A binder for this site on a DUF6942 family protein from Aliamphritea had to satisfy a chemically mixed surface. Aliphatic side chains, which favor burial, lay beside acidic residues and loop backbone, whose polar groups are costly to remove from water unless they find new partners.

The target sequence was MNERLSSLGNPHAEIRLYLPTPPALENGWQGYDDTVRQNGNHWRKILIILSKIVAQTDDWRYHRDNRLLESEAIDFSNQLNSRAALHLVAGKASWERLGLVRADQSPADAGFTALDDSTVLWRRDNLILTPYPDYRQFPNRQIDCLRSALGNDLR

The starting design, a 75-residue minibinder, was LEEELKKLTLSELGRYKFAMLKLRFASRTAEREPTKKNIEKVISVAEDQRKTADPVTKKMIDIFLKKLRKKLKEV

Backbone model:
Amino acid sequence: MNERLSSLGNPHAEIRLYLPTPPALENGWQGYDDTVRQNGNHWRKILIILSKIVAQTDDWRYHRDNRLLESEAIDFSNQLNSRAALHLVAGKASWERLGLVRADQSPADAGFTALDDSTVLWRRDNLILTPYPDYRQFPNRQIDCLRSALGNDLR
Amino acid sequence: LEEELKKLTLSELGRYKFAMLKLRFASRTAEREPTKKNIEKVISVAEDQRKTADPVTKKMIDIFLKKLRKKLKEV
């Protein structure tokens, strides 16, 4: 029984999002619409939030529909992939699974610096700790904060 | 400069990789539409990142800036 999916998307991706549980995919990754069809609103929110973070323009819907996972990956394994330039580790369960923050430890005590006043986003080197990707935990304001931290919003 | 990257700790390498990712993100508009304004925006991002960069990252940013400034003169 070694059929568990360890990652989706580009194996050489510069941006990797770490989540605990893979989606159901009958024929592997076939894009946003197919994934939502098989998994519903839970995965719709994950993929939209990821698209909003990494889209190169204001048109995150174009990225979602046409470019998603071409230059990024979603990783369900227990190890950071050292090839990545940025690790987005989403949700406390994944922070703990990857050994980044213990259950009895704050991100600050683990050497992370807050990226935002509400202390929702934390950075250490090329690791960013985020909330789990749903809008209750990860509202648009914090998504925009993360985009700015990536240099995705030139002024 | 490749040999200097091999000597970096994991922490230093991570910071370097993230800095270069930010520069690539900032560069994409200027690559699609290489106007003076767009190239100047990329230079501004690179200069800002340079302020707090480790020595190896500064060297790489300086190489990047040299190329951008040359391209700016040609536009």

Its second helix made most of the contacts. Binder residues Phe18, Leu21 and Phe25 covered a patch formed by the target's Ile15, Leu86 and Leu150, while the binder's Arg15 and Arg24 paired with the target's Asp125 and Glu14, respectively. The third helix reached target Leu154. Each variant was compared with its parent, the best design up to that point. All structures and binding outcomes described here were computed predictions, not measurements.

The model indicated that G14Q greatly weakened the interface. Binder Gly14, in the second helix, had only grazed target Asn126, and the variant could not be placed with confidence. There may have been too little room for glutamine so near the target loop. The parent was kept.

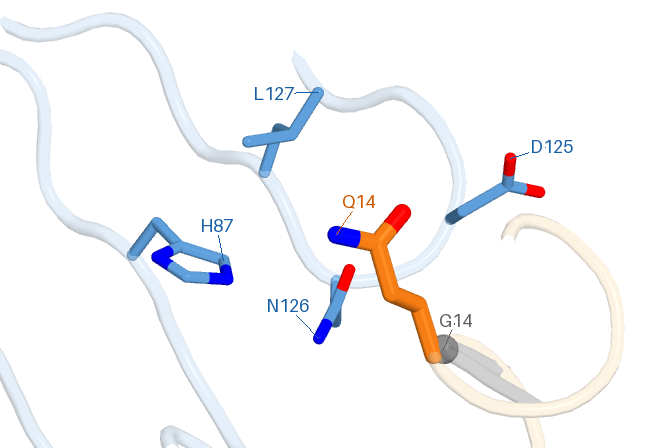
G14Q laid onto the parent's pose near target Asp125 and Asn126, with the old side chain gray, the new one orange and target residues blue. Here and below, any dashes link polar atoms that lie close in one sampled model; the text follows the consensus of the predictions, so the two can differ.

When K22Q+F25R was introduced, predicted recognition of the target improved. In the second helix, Lys22 had rested on target Leu150, and Phe25 on Ile15, Leu150 and Asn152. Gln22 instead hydrogen-bonded to the backbone of target Ala149, while Arg25 bonded to the Val54 backbone and Asn152 and lay against Gln56. Polar partners apparently suited this edge of the patch, although the pair did not reveal each mutation's share. This variant became the parent.

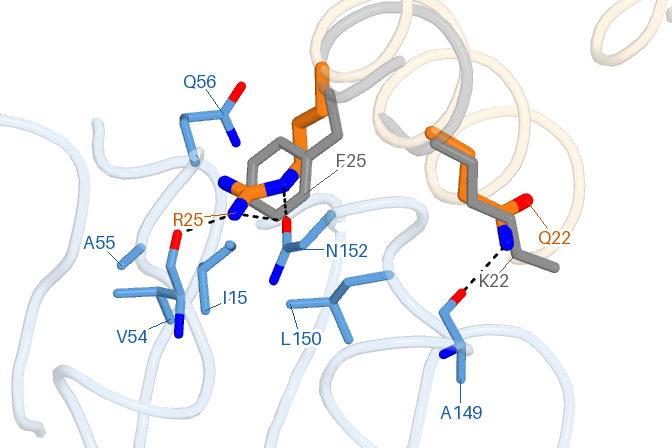
K22Q+F25R with target Val54, Gln56, Ala149, Leu150 and Asn152.

The next mutation, R28E, impaired predicted binding. Binder Arg28 had made only glancing contact with target Glu14 and Gln56. Glu28 gained a hydrogen bond to Gln56, but placing a carboxylate near Glu14 may have cost more than that bond returned. It was not retained.

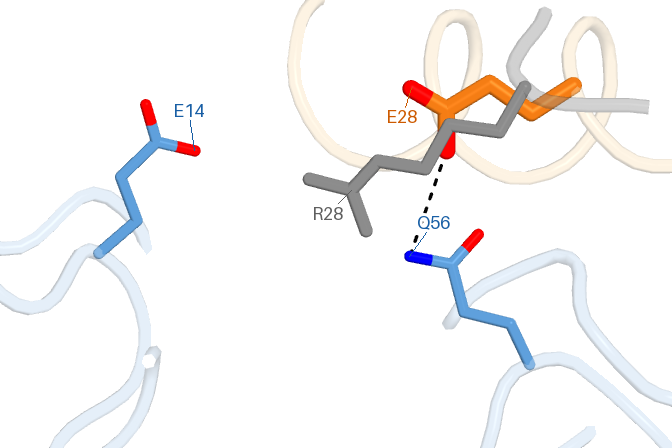
R28E with target Glu14 and Gln56.

According to the model, F18V+L21V severely weakened the interface. Binder Phe18 had lain against target Leu86, Arg123 and Asn126, and Leu21 against Glu14, Ile15, Ala85 and Leu86. The variant had no reliable docked arrangement. Valine was probably too short to fill this space, though either mutation could have been responsible, and both were discarded.

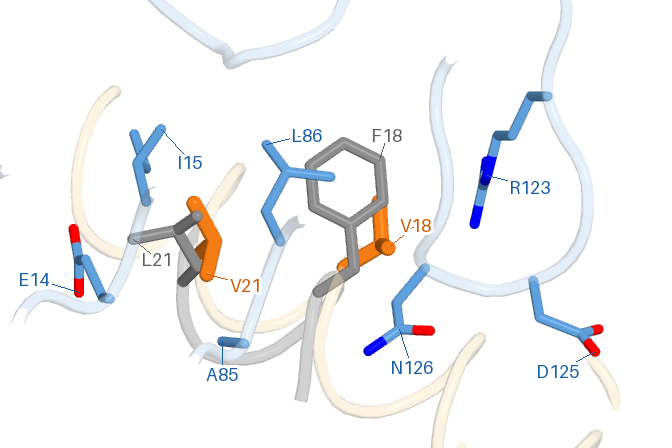
F18V+L21V with target Ile15, Ala85, Leu86, Arg123 and Asn126.

With K41L in place, recognition was predicted to continue essentially unaltered. Lys41, in the third helix, had brushed target Leu154 and Arg155, whereas Leu41 settled against Leu154. This nonpolar contact was perhaps too peripheral to matter, and the parent kept its lysine.

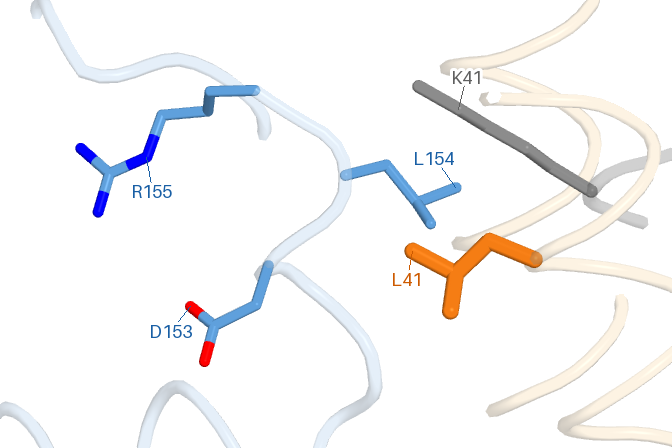
K41L with target Asp153, Leu154 and Arg155.

A26L, in the second helix, improved predicted binding. Ala26 had touched target Leu154, whereas Leu26 lay against Gly151 and formed a backbone-to-backbone hydrogen bond with it. Binder Thr29 also bonded to the Gly151 backbone, and Arg25 gained contact with Gly151 and a salt bridge to target Glu14. Since a leucine side chain cannot form hydrogen bonds, it presumably helped by changing how the loop sat against the helix. This variant became the parent.

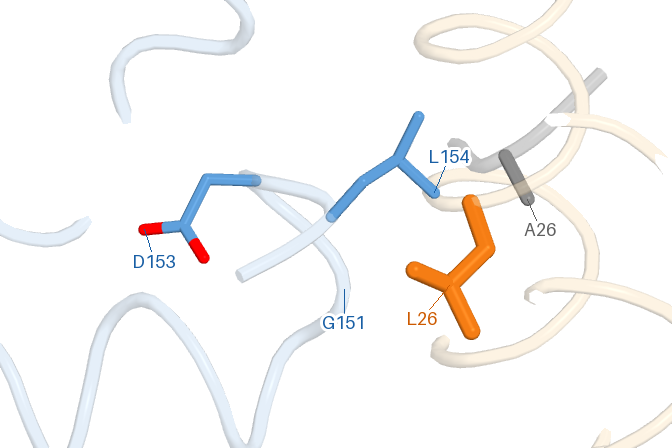
A26L with target Gly151, Asp153 and Leu154.

In the model, E74K left the interface intact. Neither side chain at this position in the fourth helix made lasting contact with the target, consistent with the charge reversal having little effect. The parent was unchanged.

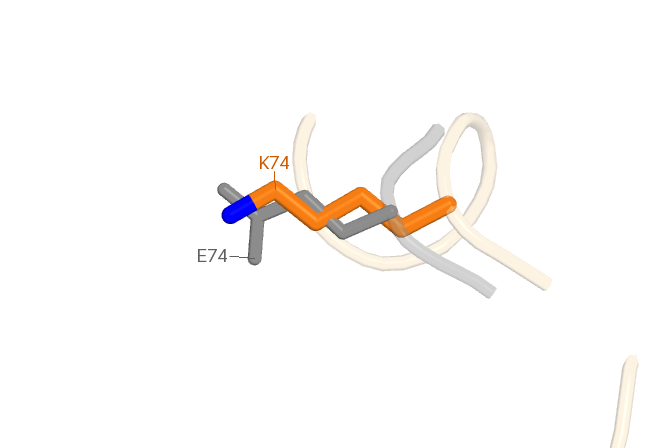
E74K, with no target residue close enough to be drawn.

Once R25Y+L26I was made, predicted recognition deteriorated. Tyr25 kept the hydrogen bond to the target's Val54 backbone and covered Ile15 and Leu150, but lost arginine's links to Glu14 and Asn152. Ile26 touched target Gly151 and Leu154, yet neither it nor Thr29 bonded to the Gly151 backbone. The added nonpolar contact seemingly did not repay these polar losses, and the pair, whose effects could not be separated, was dropped.

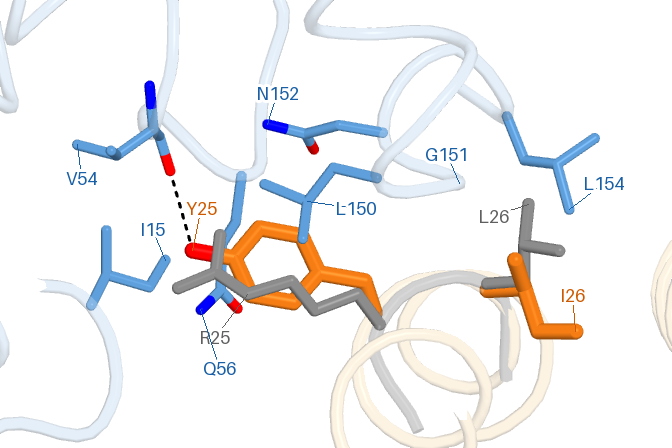
R25Y+L26I with target Ile15, Val54, Gly151, Asn152 and Leu154.

R15Q did not appreciably move predicted binding. Binder Arg15 had formed a salt bridge with target Asp125, and Gln15 replaced it with a hydrogen bond while still lying against that residue. A neutral donor thus appeared sufficient, but without a gain Arg15 stayed.

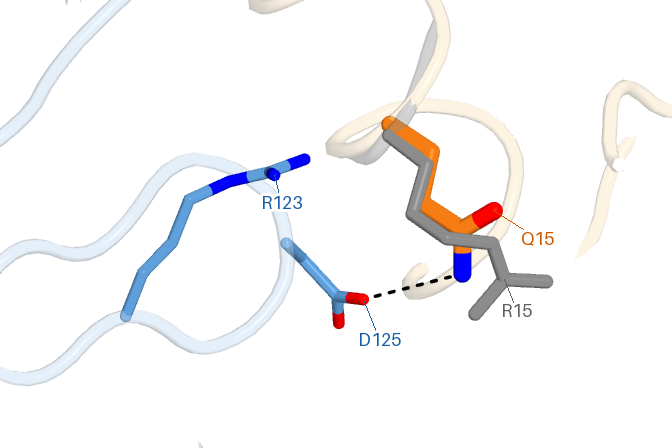
R15Q with target Arg123 and Asp125.

The model had G14S+F18D weakening the interface drastically, leaving no trustworthy pose. Binder Gly14 had sat just at target Asp125 and Asn126, and Phe18 on Leu86, Arg123 and Asn126. Serine may have crowded the loop, while aspartate would have put a charge against leucine in place of a broad ring. Either could explain the result, and neither was kept.

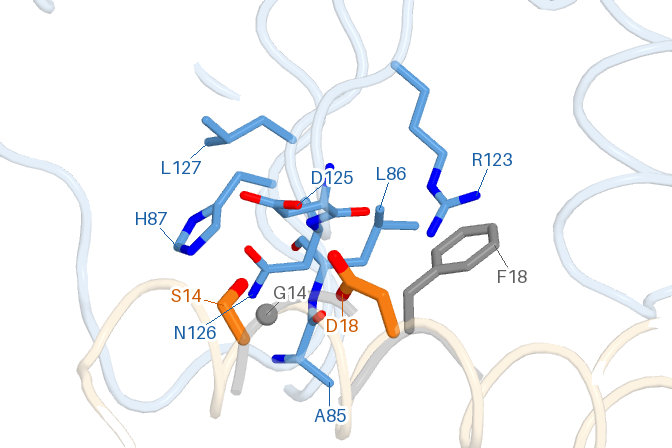
G14S+F18D laid onto the parent's pose near target Leu86, Arg123, Asp125 and Asn126.

On making the reversion R25F, predicted recognition declined. Phenylalanine spread over target Ile15, Gln56, Leu150, Gly151 and Asn152, but could not reproduce arginine's polar bonds to Glu14, Asn152 and the Val54 backbone. This single mutation isolated the value of Arg25, suggesting that hydrogen bonding counted for more here than nonpolar coverage. Arginine remained.

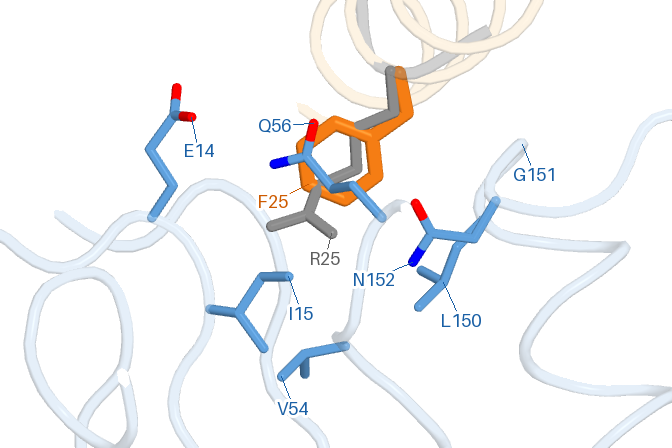
R25F with target Glu14, Ile15, Val54, Leu150 and Asn152.

N38K, in the third helix, made no real difference to predicted binding. Both asparagine and lysine rested on target Leu154, which offered no partner for the new charge. Binder Leu26 also gained contact with Leu154, to no evident benefit, and the parent stood.

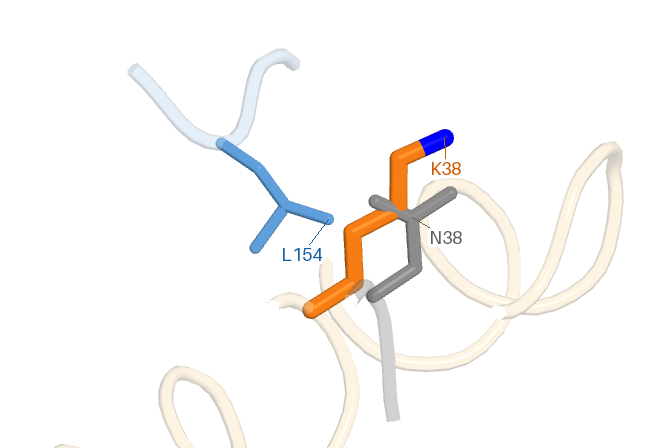
N38K with target Leu154.

The modelled interface with K17W was about as strong as before. Binder Lys17 had bonded to the backbone of target Ser82 and leaned on Ala85; Trp17 kept only the Ala85 contact. The hydrogen bond was either dispensable or offset by the larger ring, and the mutation was not adopted.

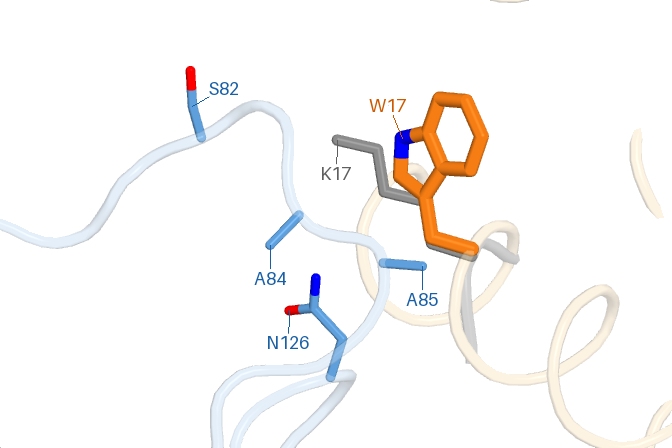
K17W with target Ser82, Ala84 and Ala85.

With R25Q+R32D, recognition was predicted to deteriorate sharply. Gln25 bonded to target Gln56 and Asn152 but no longer reached Glu14 or the Val54 backbone. Arg32, further along the second helix, had bonded to the target's Gln56 backbone and rested on Thr57, whereas Asp32 made no persistent contact. Binder Leu26 and Thr29 also lost their bonds to Gly151. Losing the reach and charge of both arginines plausibly loosened this end of the helix, and the variant was discarded.

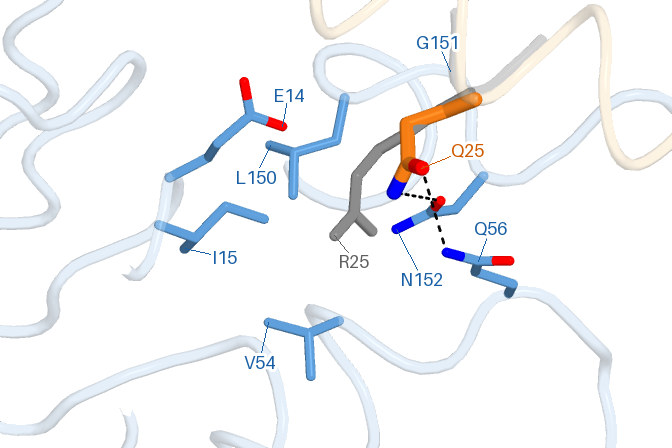
R25Q with target Glu14, Val54, Gln56 and Asn152.

S11P left predicted binding much as it was. Ser11, in the second helix, had hydrogen-bonded to target Asp125, which proline merely skimmed. The salt bridge between binder Arg25 and target Glu14 also disappeared, suggesting that neither interaction was essential. Ser11 was retained.

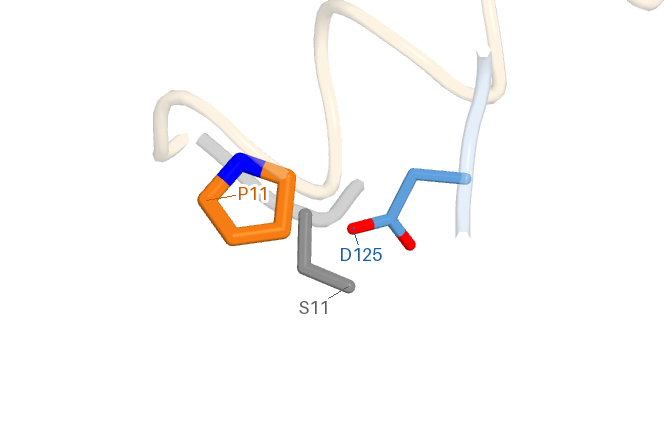
S11P with target Asp125.

The model indicated that A19I strengthened the interface. Neither alanine nor isoleucine at this second-helix position consistently touched the target, and binder Leu21 lost its contact with target Leu86, so the contacts did not explain the gain. The mutation was carried forward.

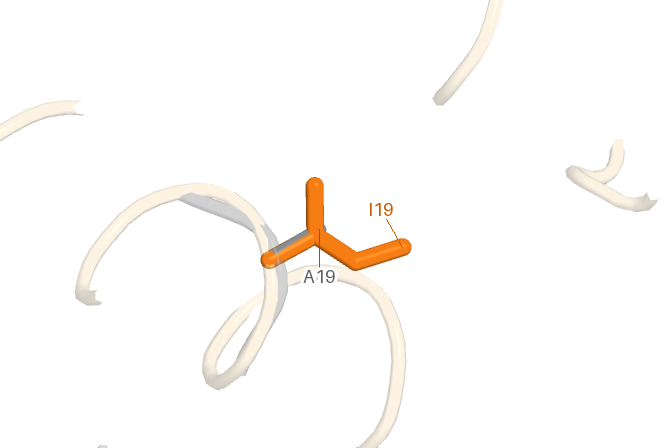
A19I, with no target residue close enough to be drawn.

The best design overall therefore combined A19I+K22Q+F25R+A26L. It was predicted to bind far better than the starting design, with a confidently modelled interface.

Its sequence was LEEELKKLTLSELGRYKFIMLQLRRLSRTAEREPTKKNIEKVISVAEDQRKTADPVTKKMIDIFLKKLRKKLKEV

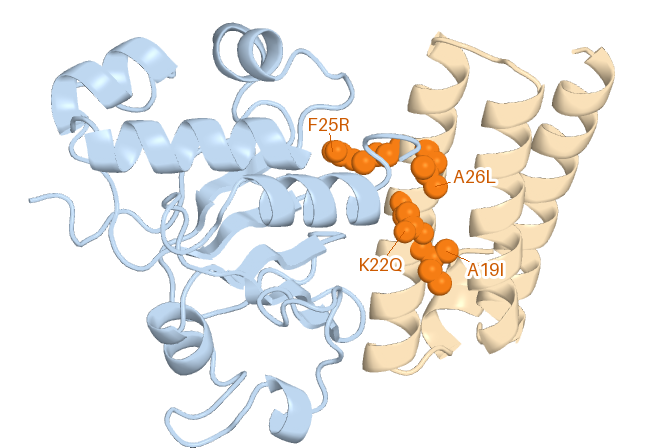
The final complex, with the target pale blue, the binder pale orange and side chains that differ from the start shown as orange spheres.

Taken together, the predictions favored a binder whose second helix carried the interface. At one end they favored glycine at position 14, beside target Asn126, and large nonpolar side chains at 18 and 21, over the region of target Leu86 and Ile15, although the latter positions were never tested singly. Further along, they favored long, positively charged hydrogen-bond donors facing target Val54 to Thr57, most clearly Arg25, with Arg28 and possibly Arg32 in support. Leu26 against target Gly151 and Ile19 away from the contact surface each helped, while Gln22 was adopted only alongside Arg25. Binder positions 11, 15, 17, 38, 41 and 74 tolerated the substitutions tried without benefiting. The predictions argued against added bulk at 14, smaller or charged replacements in the nonpolar core, aromatic rings at 25, and acidic side chains facing the target's Gln56 loop.